# Side-chain replacements in a minibinder against DarP

The target is DarP, a bacterial dual-action ribosomal maturation protein. The sequence used here may represent one domain of it.

Target sequence: MHDENMYEENDEIAKSKSQVKREMQHLRDLGEELVDLPLVSLKKFGFAESLHDSIILAQGLKREALRRQIQHIGKLLREEDDAAIRQMLSQISQPQRNELKAFHEIEQWRDKLLNGDDEVISQAVSRFQDADRQHLRQLVRNARKEHSQEKPPKYARLLFQYLKGLKD

The site is a mostly helical surface that mixes charged and hydrophobic side chains. The binder is a 73-residue miniprotein that meets it with two helices.

Starting binder: GNMTPAERAEYRAQLKKDVPGARESIEAAKELLARLQKAPKTAENKEKIGIAKRGIKAFKELLVRLKAELAAV

Structure prediction before any mutation:
């Protein structure tokens, strides 16, 4: 019946400390993403001068000075709406993500055309409205031939560029 | 006022680390400023020069505050 023998820490306090540590690491990670932005992109956030300057200054720092600056940025970010910042980061990256998606789609079509049959050619002509079936078939034939002969992939590159031109 | 003796000792130890850290940040920012001043004078570089100068001032002010707080703890 002695409380000292059954001492337990308050679980709510321990969870709050663990939550604070995770949140600070999350904010430092966010700061690192902001430090990677060019000046023109960073200006779109409209940060107060102290936060804006701290991020730009970090871009010119190295080693321990950079590490300390990232910690400082993380503390400043506690006063910001980190969800709004992440939404803005997503919007700034959208053109690059769209370009990457388009690149991967073209790669997938090139690979399907090289490894498929005439049905794939018909599917490509349906997907790319301006595609010339005869021209596409010739590029594929030449690309398959150069591959089987272990030649440099000249026609595979031409096929990729042809498809890319049709998408835009 | 709500620090325990152990928390105060940890805070004091942290301040002892932060003082030389602020000095290192001052020197790093001065080196950055020197590099920017030697670079082409584009609008972007001129803006970054201003940022570096403000950064040096802010780090010096931080150093003063850290030294004062360390002395008071």
């Amino acid at each position: 019946m002695h409380d000292e023998n059954m001492y337990e820490e308050n679980d709510e306090i321990a969870k709050s400390k663990s939550q604070v540590k995770r949140e600070m690491q999350h904010l430092r990670d966010l700061g690192e993403e902001l430090v990677d932005l060019p000046l023109v992109s960073l200006k779109k956030f409209g940060f107060a001068e102290s936060l804006h300057d701290s991020i730009i200054l970090a871009q010119g720092l190295k080693r321990e000075a950079l590490r300390r600056q990232i910690q400082h940025i993380g503390k400043l970010l506690r006063e910001e709406d980190d969800a709004a910042i992440r939404q803005m980061l997503s919007q700034i990256s959208q053109p690059q993500r769209n370009e990457l998606k388009a690149f991967h789609e073209i790669e997938q079509w090139r690979d399907k055309l090289l490894n498929g049959d005439d049905e794939v050619i018909s599917q490509a002509v349906s997907r790319f409205q301006d595609a010339d079936r005869q021209h596409l078939r010739q590029l594929v034939r030449n690309a398959r031939k150069e591959h089987s002969q272990e030649k440099p992939p000249k026609y595979a590159r031409l096929l990729f560029q042809y498809l890319k031109g049709l998408k835009d | 006022g709500n620090m325990t003796p152990a928390e105060r000792a940890e805070y004091r130890a942290q301040l002892k680390k932060d003082v030389p850290g602020a000095r290192e940040s001052i020197e790093a920012a001065k080196e950055l400023l020197a590099r920017l001043q030697k670079a082409p004078k584009t609008a972007e570089n001129k803006e970054k020069i201003g940022i570096a100068k403000r950064g040096i001032k802010a780090f010096k002010e931080l150093l003063v505050r850290l030294k004062a707080e360390l002395a008071a703890v």

On the target, Ile56, Leu57 and Leu61 form a hydrophobic patch, Glu49 and Asp53 supply negative charge, and Lys43 and Arg68 supply positive charge. Every structure and reported effect here comes from computation, not measurement. Each candidate makes replacements in the best binder so far, called the parent sequence.

## 1. Glu44Tyr

Glu44, in the binder's second helix, only grazes target Leu39. Replacing it with tyrosine is predicted to impair binding severely. The ring does rest against Leu39, so the added contact apparently cannot make up for losing glutamate.

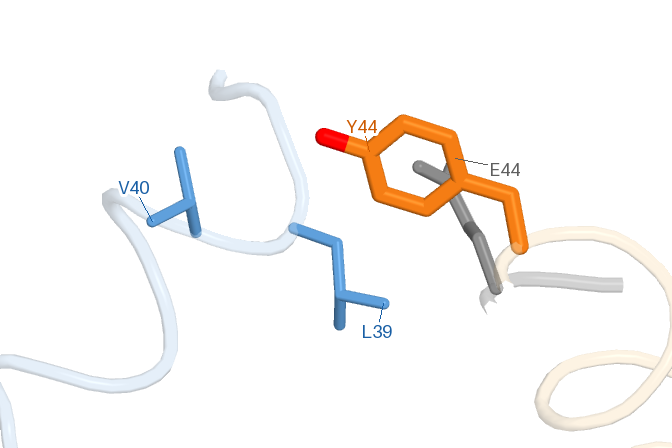
Glu44Tyr near target Leu39 and Val40, with the old side chain gray, the new one orange and target residues blue. Each close-up shows one of several predicted models, with close polar atoms joined by dashes; the discussion ignores those that don't recur across predictions.

## 2. Arg54His

Arg54, also in the second helix, lies against target Glu49 and forms salt bridges with Glu49 and Asp53. Histidine is predicted to impair binding greatly, and the complex has no reliable pose. Being shorter and mostly uncharged, histidine probably cannot engage this acidic pair.

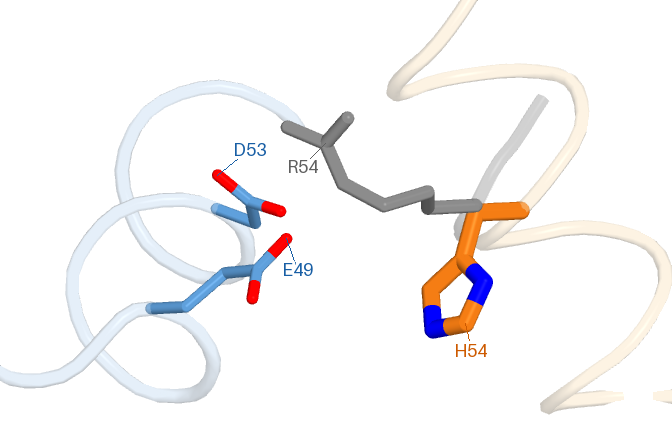
Arg54His beside target Glu49 and Asp53.

## 3. Glu44Lys

This candidate reverses the charge of binder Glu44, at the edge of target Leu39. A large impairment of binding is predicted. Lysine finds no stable partner. Like tyrosine, it removes a negative charge that may suit the neighborhood of target Lys43, although the contacts do not establish this.

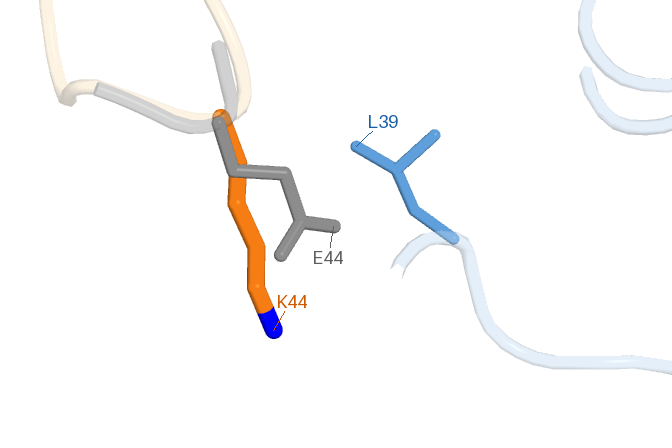
Glu44Lys near target Leu39.

## 4. Lys17Gln, Ala29Asn, Arg35His and Glu44Val

In the first helix, Lys17 brushes target Arg68, Ala29 brushes target Leu57 and Leu61, and Arg35 hydrogen-bonds to the backbone of target Gly60. Binder Glu44 grazes target Leu39. Together, the replacements are predicted to impair binding sharply. No dependable pose emerges, and the loss cannot be assigned to one change.

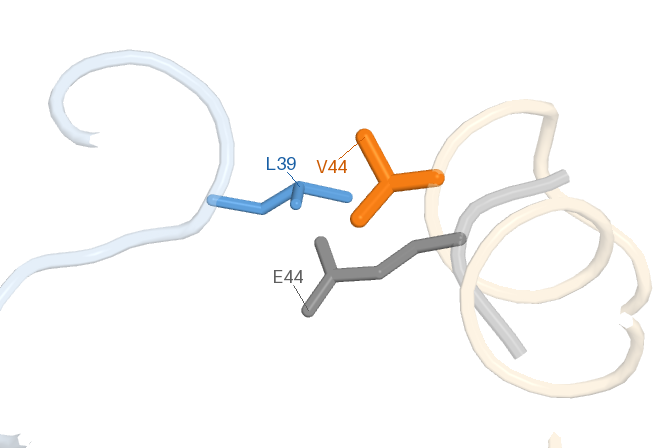
Glu44Val near target Leu39.

## 5. Ile51Val

Ile51, in the second helix, sits against target Asp53 and Ile56. Valine is predicted to leave binding about the same, so the parent sequence stays. It keeps both contacts and adds target Leu57, suggesting that a smaller branched side chain fills this space adequately.

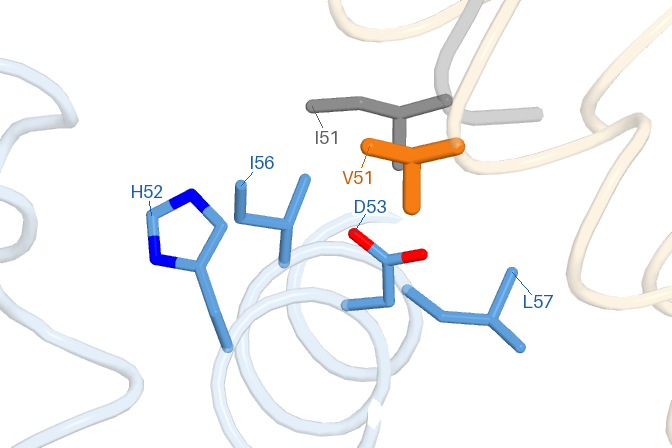
Ile51Val among target His52, Asp53, Ile56 and Leu57.

## 6. Glu47Asp

Glu47, in the second helix, leans on target Leu39 and forms a salt bridge with target Lys43. Shortening it to aspartate is predicted to impair binding. Both contacts become marginal. Since the charge is unchanged, the likely problem is reach.

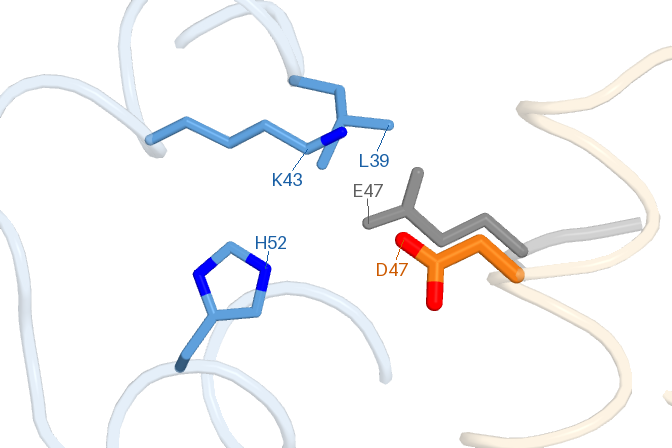
Glu47Asp with target Leu39, Lys43 and His52.

## 7. Ala29Glu, Arg35Ile, Ala52Tyr and Phe59Leu

Binder Ala29 and Ala52, on opposite helices, lightly touch target Leu57, and Ala29 also skims target Leu61. Binder Arg35 bonds to the target's Gly60 backbone, while Phe59 in the second helix covers target Leu57 and Gln69. The set is predicted to impair binding heavily, leaving the pose uncertain. Added charge and bulk beside the hydrophobic patch may contribute, but no replacement is isolated.

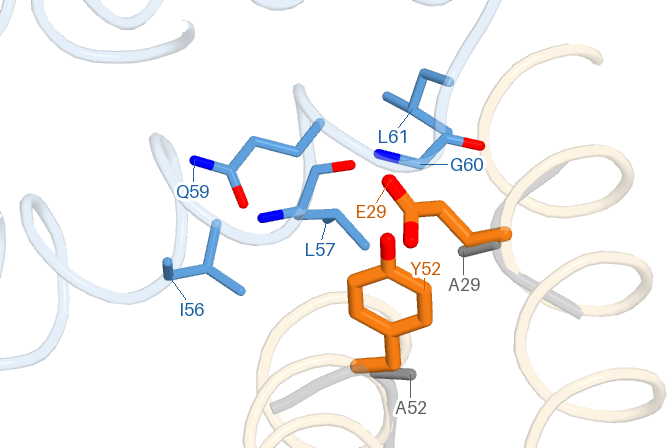
Ala29Glu and Ala52Tyr laid onto the parent's pose, near target Ile56, Leu57, Gln59, Gly60 and Leu61.

## 8. Ser25Asp

Ser25, in the first helix, makes only faint contact with target Arg68. Aspartate is predicted to improve binding, and this candidate becomes the parent sequence. Asp25 lies against Arg68 and forms a salt bridge with it. Binder Glu24 already pairs with that arginine, so the gain probably comes from giving it a second acidic partner.

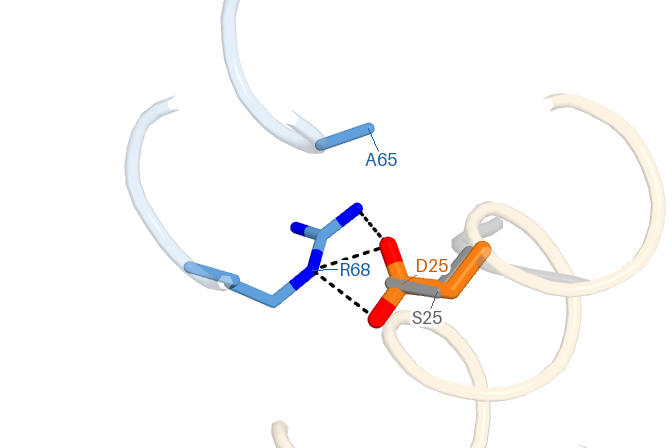
Ser25Asp beside target Ala65 and Arg68.

## 9. Ile51Val

In the new parent sequence, binder Ile51 still rests on target Asp53 and Ile56. With valine, predicted binding is again essentially unchanged, and the replacement is not kept. The extra contact with target Leu57 returns without evident benefit.

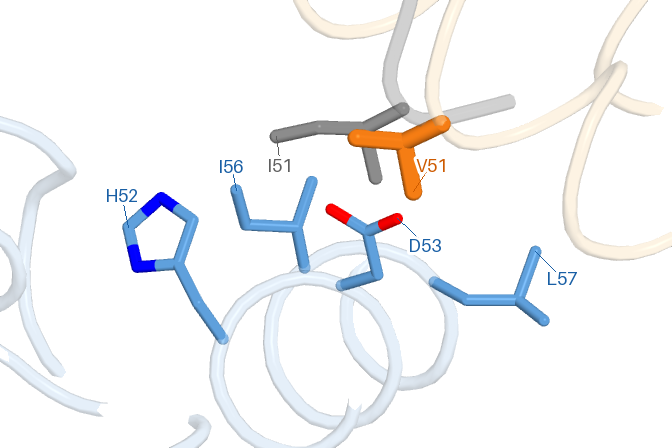
Ile51Val with target His52, Asp53, Ile56 and Leu57.

## 10. Ile51Met

Methionine now takes the place of binder Ile51 against target Asp53 and Ile56. This is predicted to impair binding substantially. Both contacts persist, but binder Glu44 loses the packing against target Leu39 that it has in this parent. The longer, unbranched chain may seat the helix differently from isoleucine or valine.

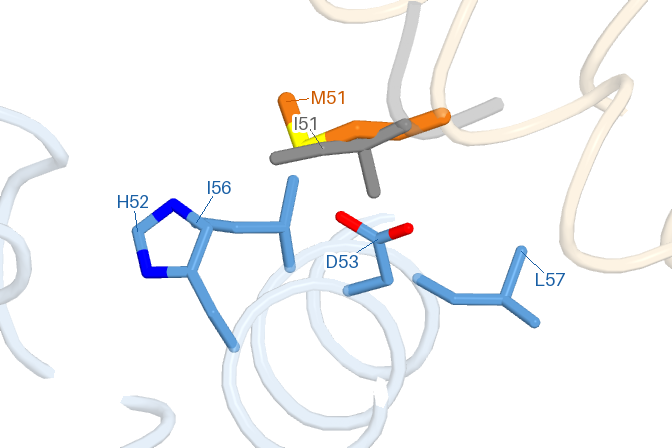
Ile51Met among target His52, Asp53, Ile56 and Leu57.

## 11. Glu24Asp, Ile51Leu, Arg54Gln and Phe59Ile

Binder Glu24 pairs with target Arg68, and binder Arg54 with target Glu49 and Asp53. Binder Ile51 contacts target Asp53 and Ile56, and Phe59 contacts target Leu57. Changing all four is predicted to impair binding severely. No trustworthy pose results. Disturbed charge pairing and altered hydrophobic shapes are both plausible causes.

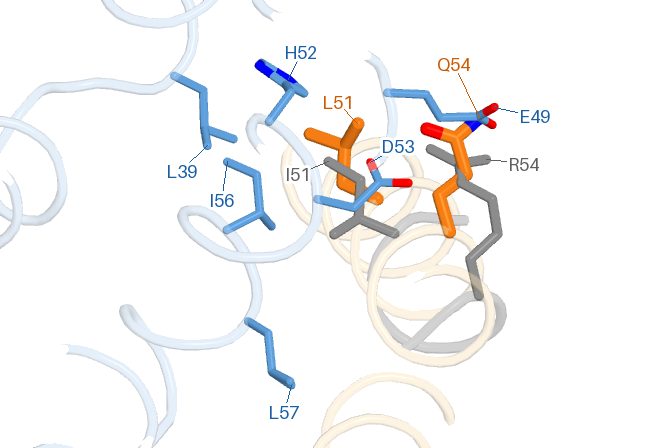
Ile51Leu and Arg54Gln with target Leu39, Glu49, His52, Asp53, Ile56 and Leu57.

## 12. Lys41Gln

Lys41 lies in the loop between the binder's helices and has no lasting target contact. Glutamine is predicted to make little difference to binding and is not carried forward. It also stays clear of the target, which probably explains the tolerance.

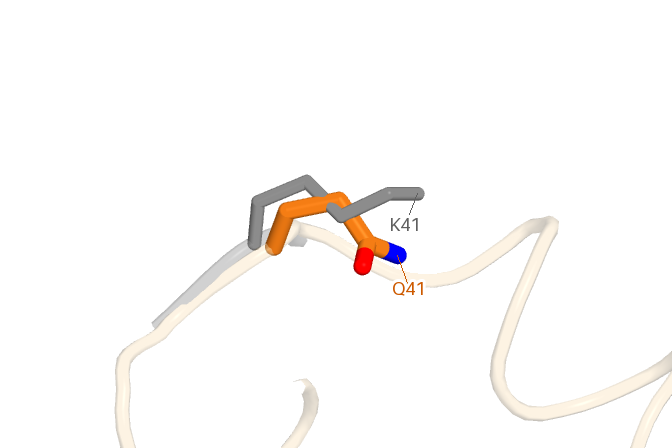
Lys41Gln, with no target residue close enough to draw.

## 13. Arg54Tyr

Tyrosine replaces the binder arginine that bridges target Glu49 and Asp53. The change is predicted to impair binding. Tyr54 holds no steady contact, although binder Ile51 gains one with target Leu57. As with histidine, a ring seems a poor substitute for a long, positive side chain.

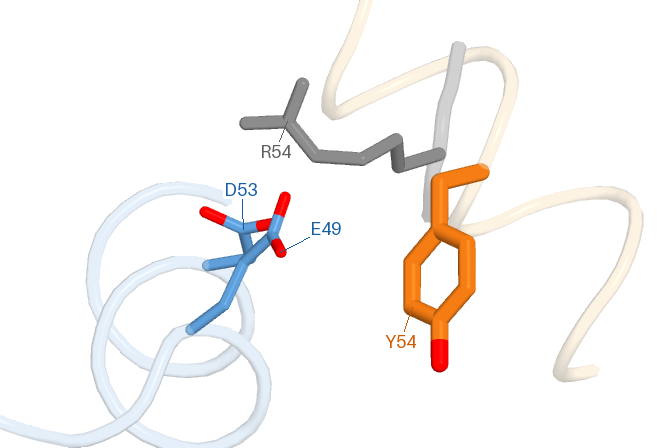
Arg54Tyr beside target Glu49 and Asp53.

## 14. Lys48Arg, Ile51Val, Ile56Val and Leu62Asn

All four positions are in the binder's second helix. Lys48 lies on target Ile56, and Ile51 on target Asp53 and Ile56, while the binder's own Ile56 and Leu62 have no regular target contact. The combination is predicted to improve binding and becomes the parent sequence.

Arg48 keeps its packing and adds a hydrogen bond to target Gln59. Val51 adds target Leu57, binder Phe59 regains target Gln69, and binder Val56 and Asn62 remain off the interface. Because Ile51Val alone is neutral, the new hydrogen bond is a tempting explanation, but indirect or combined effects cannot be excluded.

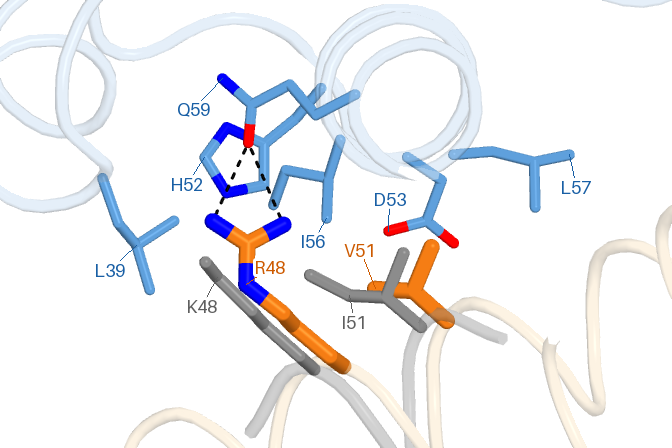
Ile51Val and Lys48Arg with target Leu39, His52, Asp53, Ile56, Leu57 and Gln59.

## 15. Ala28Pro, Arg35Lys, Glu47Trp and Arg54Gln

Ala28, in the first helix, skims target Leu61 and Ala65. Binder Arg35 bonds to target Gly60, while Glu47 and Arg54 form salt bridges with target Lys43 and Asp53, respectively. These replacements are predicted to impair binding greatly.

Binder Pro28 and Asp25 settle against target Ala65, and Trp47 against target His52 and Ile56, but Lys35 and Gln54 lack stable partners. The new packing probably fails to repay the lost polar contacts, and proline may also strain the helix.

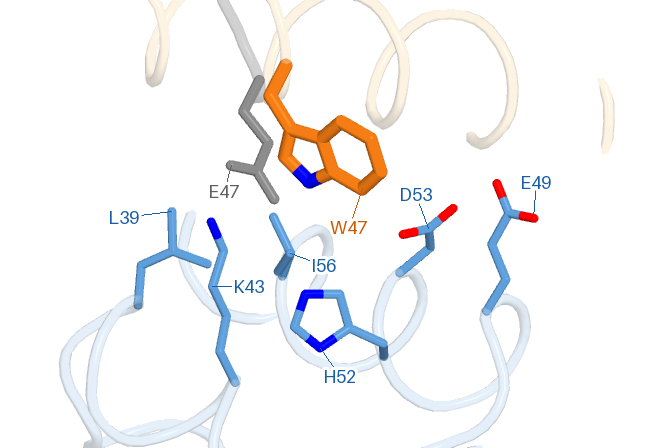
Glu47Trp with target Leu39, Lys43, Glu49, His52, Asp53 and Ile56.

## 16. Leu32Val, Glu47Pro, Arg48His and Arg54Pro

Leu32, in the first helix, rests on target Gly60. Binder Glu47 engages target Leu39 and Lys43, Arg48 engages target Ile56 and Gln59, and Arg54 engages target Glu49 and Asp53. The prediction is a major impairment of binding.

The pose shifts. His48 preserves its position's contacts and Pro47 meets target Leu39 and Ile56, but both salt bridges vanish and Val32 scarcely reaches the target. Binder Phe59 gains target Leu61, while Glu44 leaves target Leu39. Lost charges and two helix-disrupting prolines are likely contributors.

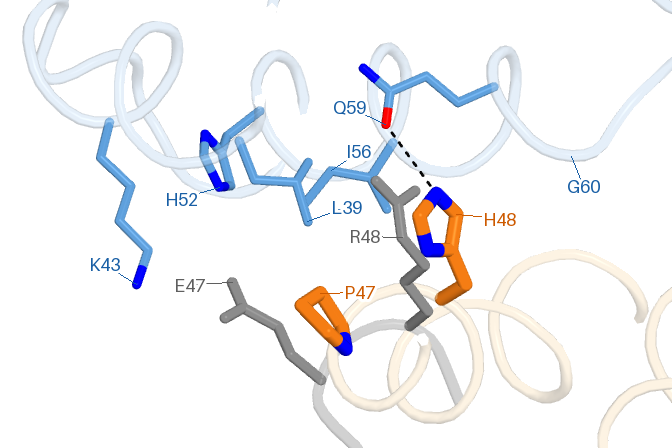
Arg48His and Glu47Pro with target Leu39, Lys43, His52, Ile56, Gln59 and Gly60.

## 17. Asp25Phe

Binder Asp25 lies against target Arg68 in a salt bridge. Phenylalanine is predicted to impair binding sharply. The ring finds target Leu57, Leu61 and Gln69, but the bridge disappears, along with binder Gly21's backbone hydrogen bond to Arg68 and binder Phe59's contact with Gln69. Holding Arg68 appears more valuable than extra hydrophobic contact.

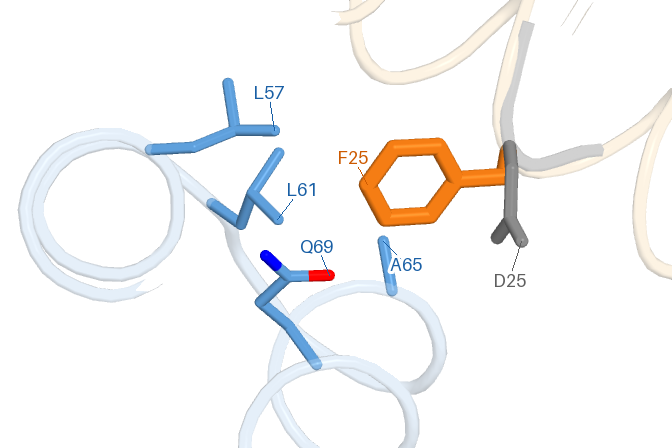
Asp25Phe near target Leu57, Leu61, Ala65 and Gln69, with the old binder laid onto the new pose.

## 18. Arg35Lys

Binder Arg35 donates a hydrogen bond to the backbone of target Gly60. Lysine is predicted to leave binding roughly as it is, and the parent sequence stands. The bond is lost and Lys35 sits near the like charge of target Lys62, so this hydrogen bond seems dispensable.

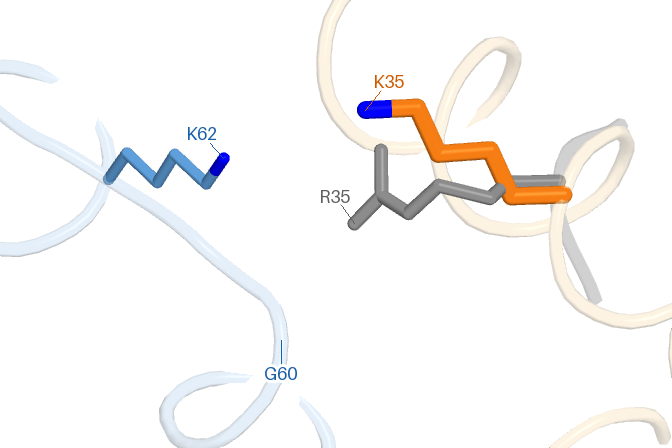
Arg35Lys near target Gly60 and Lys62.

## What DarP wants from a binder

The best design is candidate 14, which carries Ser25Asp, Lys48Arg, Ile51Val, Ile56Val and Leu62Asn. It is predicted to bind far better than the starting design, with a confidently modelled interface.

Final binder: GNMTPAERAEYRAQLKKDVPGAREDIEAAKELLARLQKAPKTAENKERIGVAKRGVKAFKENLVRLKAELAAV

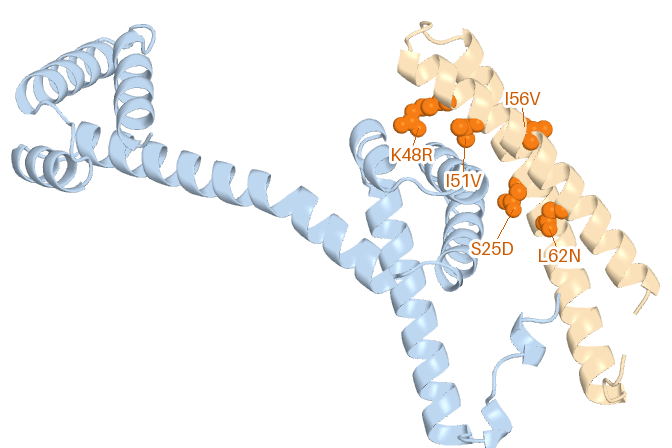
The final complex, with the target pale blue, the binder pale orange and side chains that differ from the start as orange spheres.

The predictions favor complementary charges around a compact hydrophobic center. Binder Glu24 and Asp25 hold target Arg68, helped by the backbone of Gly21. Binder position 47 favors glutamate, long enough to reach target Lys43, and position 54 favors arginine facing target Glu49 and Asp53. Glutamate is also preferred at binder position 44, for less clear reasons.

In the center, valine or isoleucine suits binder position 51, while binder Leu32 and Phe59 cover target Gly60 and Leu57, respectively. Binder Arg48 spans target Ile56 and Gln59, though positions 32, 48 and 59 are never varied alone. Binder positions 35 and 41 tolerate the mild replacements tried singly.

The predictions argue against shortening or neutralizing the salt-bridging side chains, placing methionine at position 51, or trading a charged residue for an aromatic ring merely to add contact. Prolines within the helices are also suspect, although they appear only alongside other replacements.